Researcher: The target is a DUF306 domain-containing protein from Sphingomonas pseudosanguinis, and the binder is a nanobody.

Target: MKCKLLLLCLLASCGSQEREVWTSVAMDGRRRSGFEIVTQDGQIVAGFDGCNRWAVSAQKDMINTELEECASDPLRAAYWALVRDGGAKPVRQERQLLLRRSGHQGIFIPKQ

Starting binder: QVQLVESGGGLVQAGGSLRLSCTASGYTSRIASMAWYRQAPGKERELVAAINRGGIANYADSVKGRFTISRDNTKNTVSLQMDSLKPEDTAVYYCNAARFRRGSYEFITFWGQGTQVTVSS

Here is the predicted structure of the unmutated complex.
Amino acid sequence: MKCKLLLLCLLASCGSQEREVWTSVAMDGRRRSGFEIVTQDGQIVAGFDGCNRWAVSAQKDMINTELEECASDPLRAAYWALVRDGGAKPVRQERQLLLRRSGHQGIFIPKQ
Amino acid sequence: QVQLVESGGGLVQAGGSLRLSCTASGYTSRIASMAWYRQAPGKERELVAAINRGGIANYADSVKGRFTISRDNTKNTVSLQMDSLKPEDTAVYYCNAARFRRGSYEFITFWGQGTQVTVSS
């Protein structure tokens, strides 16, 4: 038990962090709630664009997303600019998670 | 809450082709991915191909170049074109769909009843 766990843990499976869910408080300097990101091992692996949830696949070679019709939201494009294609590197500052990429920014706090 | 109905299985000679189809009904707007799995007698169920809503697909190594998965989001249908079939492709083929569990980012999966594919020598 411990011997197999020791070897397999060193290979990656024991190094996985619990997923953390964050909710937005600002996007591009404007107050906006309702966007979400999910982080694991310092990477963005899932989220909510205000309308549809999405997640990277198990193989990490594509993203899976819901397909509800969405009301117009001018900040949804900013959200996707922050999270698409591996996403911005998240920066932790106290109780906040900061994303910046391609002229966009988002400020998130832990979701209860 | 999601129902999956497969069709298109049957008996075919080695080197032949079959096309499987699967239609989803129910809360289909929440389906994030669809896939085909197969299970041969005495073996574990294995992934054959998966496709996301954007049309990006992945394949098991054993079927790459021979099988093609496609998806029609308007009809909520996923298809598997199987060419150059071999006896080792003999299995029950299952349609699979995944959606997010309510209130989380964990997936719930749904399975069809399966369709038999038999490839004779």
């Amino acid at each position: 038990m411990k011997c197999k766990l020791l070897l397999l843990c060193l290979l990656a499976s024991c190094g996985s962090q619990e997923r953390e869910v964050w909710t937005s408080v600002a996007m591009d300097g404007r107050r906006r709630s309702g966007f979400e990101i999910v982080t694991q091992d310092g990477q963005i692996v899932a989220g909510f664009d205000g309308c549809n949830r999405w997640a990277v696949s198990a193989q990490k070679d594509m993203i899976n997303t819901e397909l509800e019709e969405c009301a117009s939201d001018p900040l949804r494009a900013a959200y996707w600019a922050l999270v698409r294609d591996g996403g911005a590197k998240p920066v932790r500052q106290e109780r906040q998670l900061l994303l910046r990429r391609s002229g966009h920014q988002g400020i998130f706090i832990p979701k209860q | 809450q999601v129902q999956l109905v497969e069709s298109g299985g049957g008996l075919v000679q080695a080197g032949g082709s079959l096309r499987l189809s699967c239609t989803a009904s129910g809360y289909t707007s929440r389906i994030a991915s669809m896939a085909w799995y197969r299970q041969a007698p005495g073996k574990e169920r294995e992934l054959v191909a998966a496709i996301n809503r954007g049309g990006i697909a992945n394949y098991a190594d054993s079927v790459k170049g021979r099988f093609t998965i496609s998806r029609d989001n308007t009809k909520n249908t996923v298809s598997l074109q199987m060419d150059s079939l071999k006896p080792e492709d003999t299995a029950v083929y299952y349609c699979n769909a995944a959606r997010f569990r309510r209130g989380s980012y964990e997936f719930i999966t749904f399975w069809g009843q399966g369709t038999q594919v038999t490839v004779s020598s």

Where do they meet?

Modeller: On the target's strands and loops, mainly from Arg53 to Glu68, with a patch around Val38, Ala46 and Gly47. Numbering is sequential along each chain, not an antibody scheme. All structures and binding outcomes here are computed, not measured.

Researcher: Would E106D+F107L be a step backward?

Modeller: No, a predicted step forward, so this becomes the working design. In CDR3, the shorter Asp106 forms a salt bridge with target Arg19, which glutamate only grazed. Leu107 keeps phenylalanine's contact with target Ala55 and adds Asn64. Either mutation could be responsible.

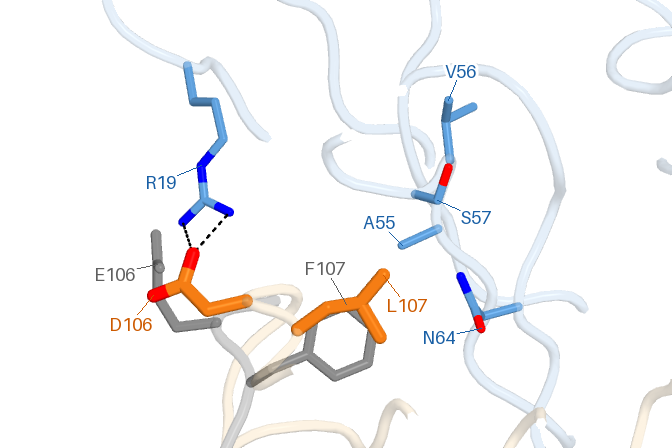
E106D+F107L near target Arg19, Ala55 and Asn64, with old side chains gray, new ones orange and target residues blue. Here and below, any dashes link polar atoms that lie close in one sampled model; a bond that most other predictions lack is treated as absent in the text.

Researcher: With G103D, would the complex be more or less stable?

Modeller: About equally stable in the prediction, so it is not kept. Glycine and aspartate alike only skim target Arg53 from this CDR3 position, and no salt bridge forms.

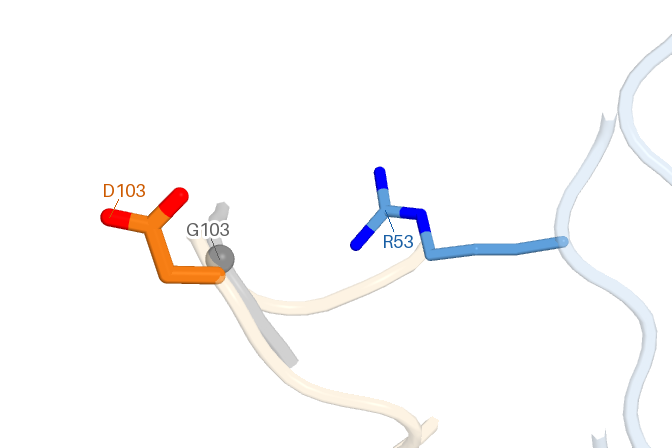
G103D beside target Arg53.

Researcher: Does G103M+S104G bind more tightly than the working design?

Modeller: No, modelled binding is essentially unchanged, and neither is kept. Met103 hardly reaches target Arg53. Binder residue 104 hydrogen-bonds to that arginine through its backbone, which glycine can do as well as serine.

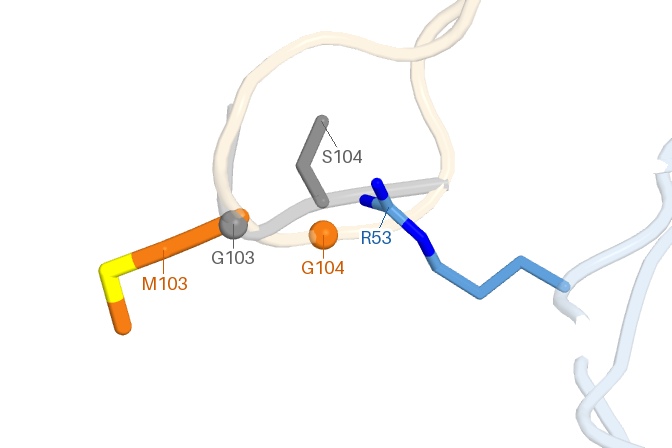
G103M+S104G beside target Arg53.

Researcher: What is the expected affinity change for A35W+Y105I?

Modeller: A large predicted decrease, so both are dropped. Binder Tyr105 hydrogen-bonds to target Glu36 and lies against the Val38 patch, while CDR1's Ala35 just brushes target Met62. The variant cannot be placed reliably. Isoleucine lacks the ring and hydroxyl, and tryptophan may crowd the interface.

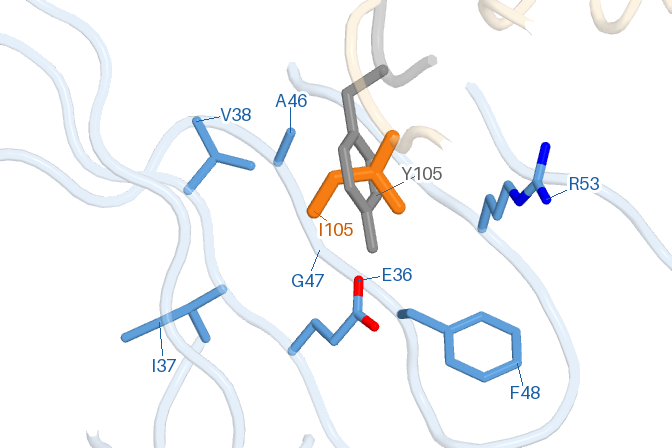
Y105I near target Glu36, Val38, Ala46 and Gly47.

Researcher: Would F100Y set the binder back?

Modeller: Yes, predicted binding worsens sharply, so Phe100 stays. This CDR3 ring rests against target Arg53, Trp54, Ala55, Asn64 and Glu66. With tyrosine, no dependable pose emerges, suggesting that the site accommodates an added hydroxyl poorly.

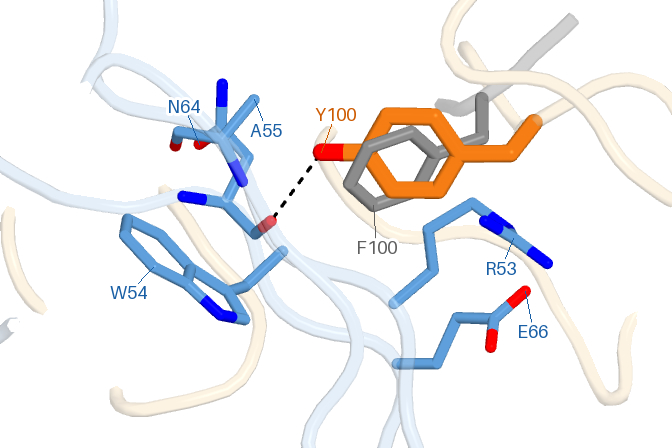
F100Y near target Arg53, Trp54 and Ala55.

Researcher: Would R30K+F100V+Y105N make the complex more or less stable?

Modeller: Far less stable, as modelled, and the trial is discarded. It replaces both CDR3 rings with smaller side chains and alters CDR1's Arg30, which forms salt bridges with target Glu66 and Glu68. Lost aromatic packing is a plausible cause, but the new contacts are too uncertain to read.

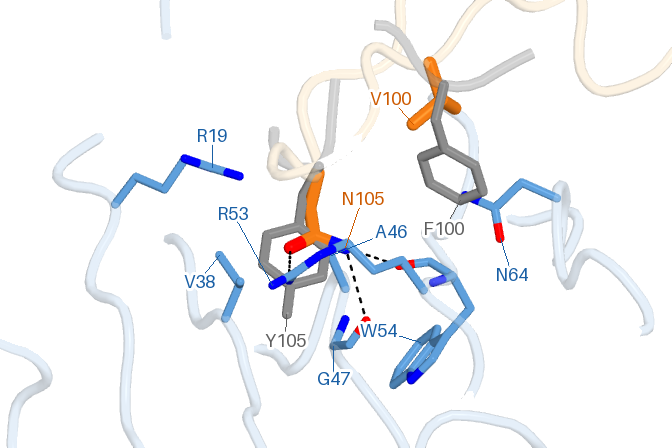
F100V+Y105N near target Val38, Arg53 and Trp54.

Researcher: Does S29F+R102S+G103D bind more tightly than the working design?

Modeller: Yes, it is predicted to, and all three carry forward. Binder Ser102 makes a backbone hydrogen bond to target Arg53, which Arg102 scarcely reached. Removing a positive charge near that arginine may help. Asp103 remains peripheral, and position 29 has no consistent contact before or after. The pose also shifts, pairing binder Arg45 with target Asp61, and no single mutation can take the credit.

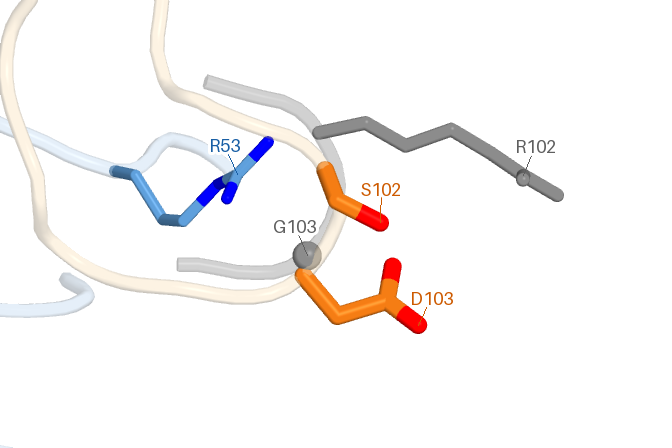
R102S+G103D beside target Arg53.

Researcher: How is affinity expected to change with A50W+N52M+Y105T?

Modeller: A steep fall is predicted, so the working design stands. In CDR2, Ala50 and Asn52 sit against target Leu67, with the asparagine also bonding to the target backbone. Bulkier replacements may disrupt that fit, while threonine probably cannot span Tyr105's patch. There is no trustworthy pose to check either idea.

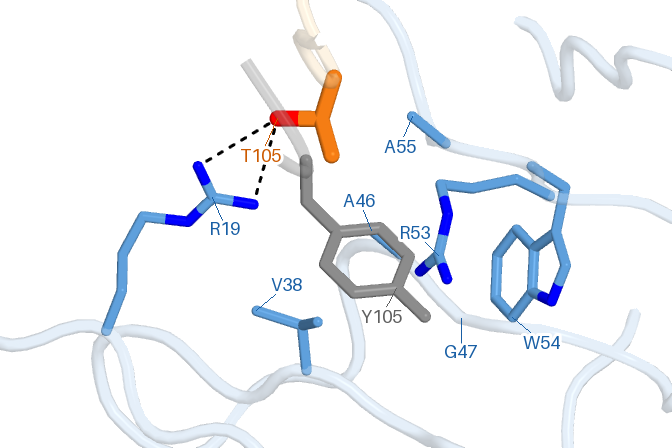
Y105T near target Val38, Ala46, Gly47 and Arg53.

Researcher: Would S33R+A57T be a step backward?

Modeller: No, a computed step forward, and both are kept. In CDR1, Ser33's hydrogen bond to the backbone of target Thr65 gives way to Arg33's salt bridge with target Asp61 and contact with Ile63. Charge pairing may explain the gain, since CDR2 position 57 has no lasting target contact either way.

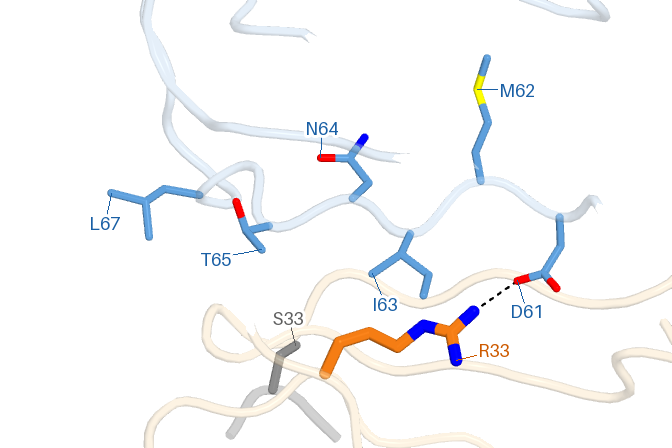
S33R near target Asp61, Ile63 and Thr65.

Researcher: With R33D+F100V+D103S, is the complex more or less stable?

Modeller: Much less stable by prediction, so none is kept. Asp33 puts a negative charge where arginine paired with target Asp61, and Val100 removes the ring lying on target Arg53, Trp54 and Ala55. Either could hurt, whereas Asp103 has little contact to lose. The variant's placement is unresolved.

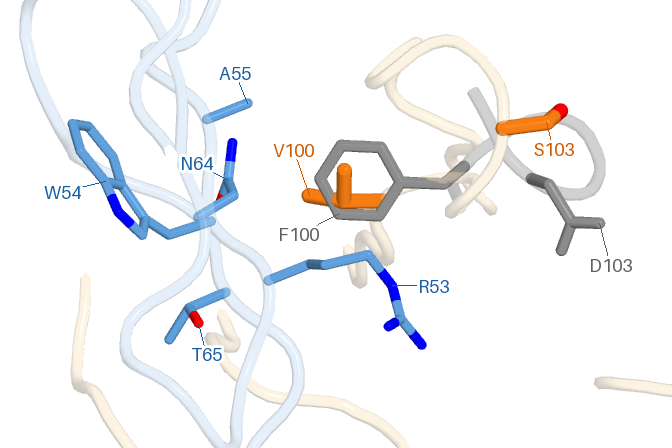
F100V+D103S near target Arg53, Trp54 and Ala55.

Researcher: Does S102G tighten binding?

Modeller: Yes, in the model, and it joins the working design. The backbone bond to target Arg53 persists, and binder Tyr105 loses contact with target Val21, so the contacts do not explain the gain. Glycine may let CDR3 bend with less strain.

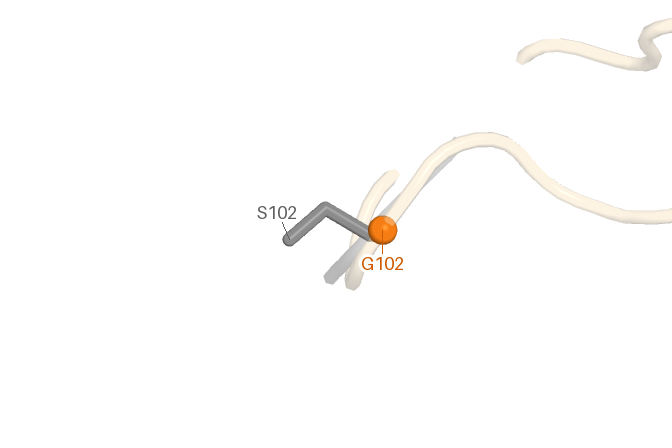
S102G, with no target residue near enough to draw.

Researcher: What affinity change is expected for R33S?

Modeller: A predicted decrease, so it is not adopted. Serine regains the bond to target Thr65's backbone but gives up arginine's salt bridge with Asp61. Binder Arg45 pairs with that aspartate instead, apparently without making up the loss.

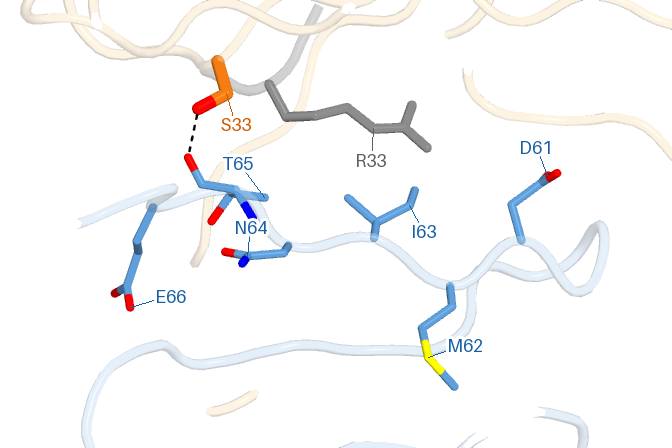
R33S near target Asp61, Ile63 and Thr65.

Researcher: Would R33S+N52I+T109P be a setback?

Modeller: No, a predicted advance, and all three carry forward. The pose shifts, and Ser33 trades arginine's salt bridge for hydrogen bonds to the backbone of target Ile63 and Thr65. Binder Ile52 loses asparagine's bond to target Glu66's backbone and makes only glancing contacts, while binder Arg30 gains a salt bridge with Glu66. CDR3 position 109 has no consistent contact as either residue. Since R33S alone fares worse, one or both companions probably favor a pose that suits serine.

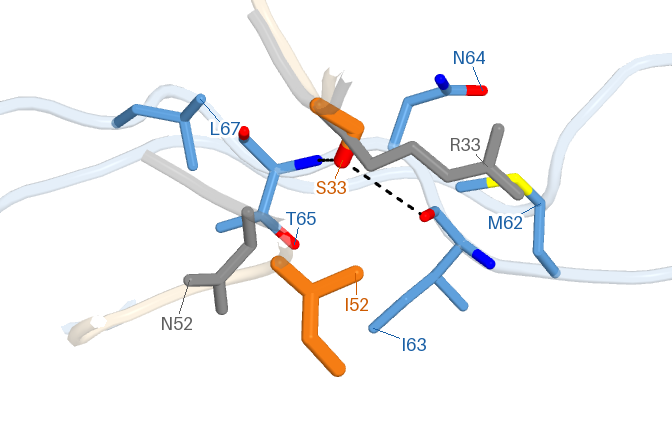
R33S+N52I near target Ile63, Thr65 and Leu67, with the old binder overlaid on the new pose.

Researcher: Would R30Y+S104Y leave the complex more or less stable?

Modeller: Less stable, as computed, so both are set aside. Binder Arg30 pairs with target Glu66 and hydrogen-bonds to target Asn52 and the Cys51 backbone, whereas Tyr30 finds no steady partner. Tyr104 retains the backbone bond to target Arg53, making position 30 the likelier cause.

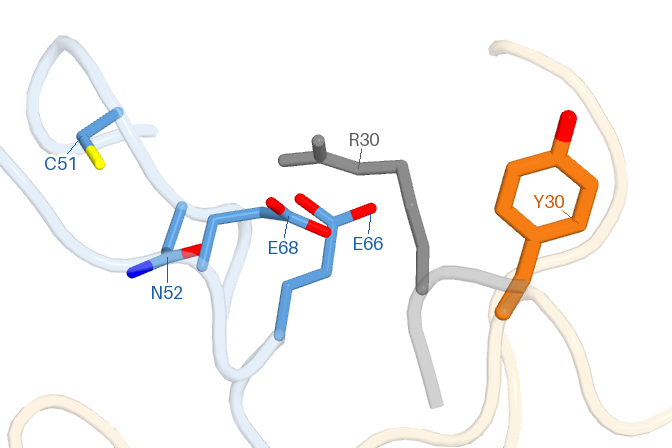
R30Y near target Cys51, Asn52, Glu66 and Glu68.

Researcher: Does F100L bind more tightly than the working design?

Modeller: No, predicted binding is far weaker, and phenylalanine stays. Leucine still touches target Arg53 and Glu66 but loses Trp54 and Ala55. Hydrophobicity alone seems insufficient without the broad, flat ring.

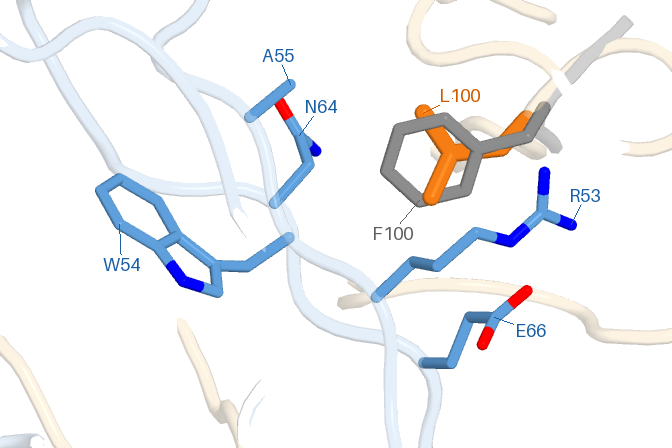
F100L near target Arg53, Trp54, Ala55 and Glu66.

Researcher: What is the expected affinity change for S33T?

Modeller: A predicted decrease, so serine stays. Threonine keeps the bonds to target Thr65 but loses the one to Ile63, and neighboring binder Ala32 loses contact with target Asn64 and Glu66. The extra methyl group may disturb a close fit.

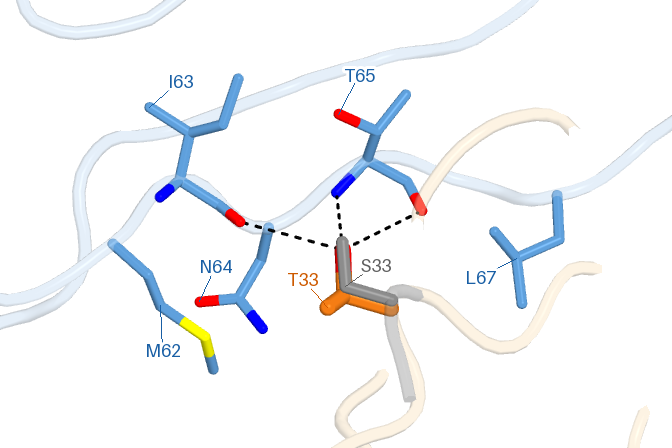
S33T near target Ile63, Asn64 and Thr65.

Researcher: Which design is best overall?

Modeller: The one carrying S29F+N52I+R102G+G103D+E106D+F107L+T109P, predicted to bind far better than the start, with a confidently modelled interface.

Final binder: QVQLVESGGGLVQAGGSLRLSCTASGYTFRIASMAWYRQAPGKERELVAAIIRGGITNYADSVKGRFTISRDNTKNTVSLQMDSLKPEDTAVYYCNAARFRGDSYDLIPFWGQGTQVTVSS

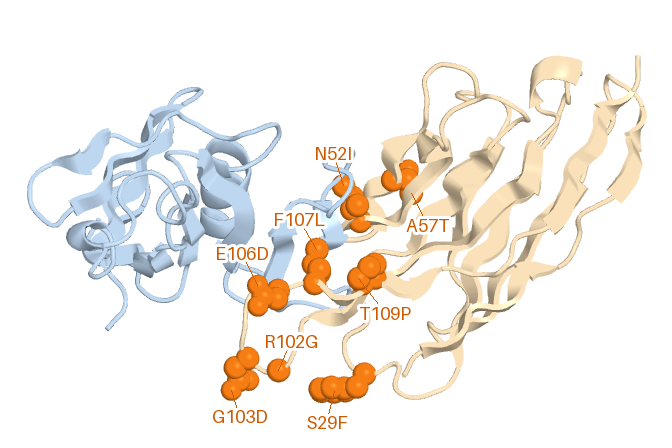
The final complex, with the target pale blue, the binder pale orange and side chains that differ from the start as orange spheres.

Researcher: What does this target want from a binder?

Modeller: In CDR3, the predictions favor phenylalanine at 100 against target Arg53, Trp54 and Ala55, where even tyrosine or leucine is costly. They also favor keeping Tyr105 on target Glu36 and the Val38 patch, although its replacements all come with other mutations. Glycine suits binder position 102, while 103 seems tolerant. Asp106, facing target Arg19, and Leu107, against target Ala55 and Asn64, are favored as a pair.

In CDR1, they favor Arg30 beside the target's acidic loop. Binder position 33 depends on the pose, preferring arginine when it reaches target Asp61 and a small, unbranched serine when it lies along the backbone of target Ile63 and Thr65. The predictions argue against shrinking the rings at 100 and 105 and, less certainly, against aspartate at 33 or tryptophan at 35 or 50.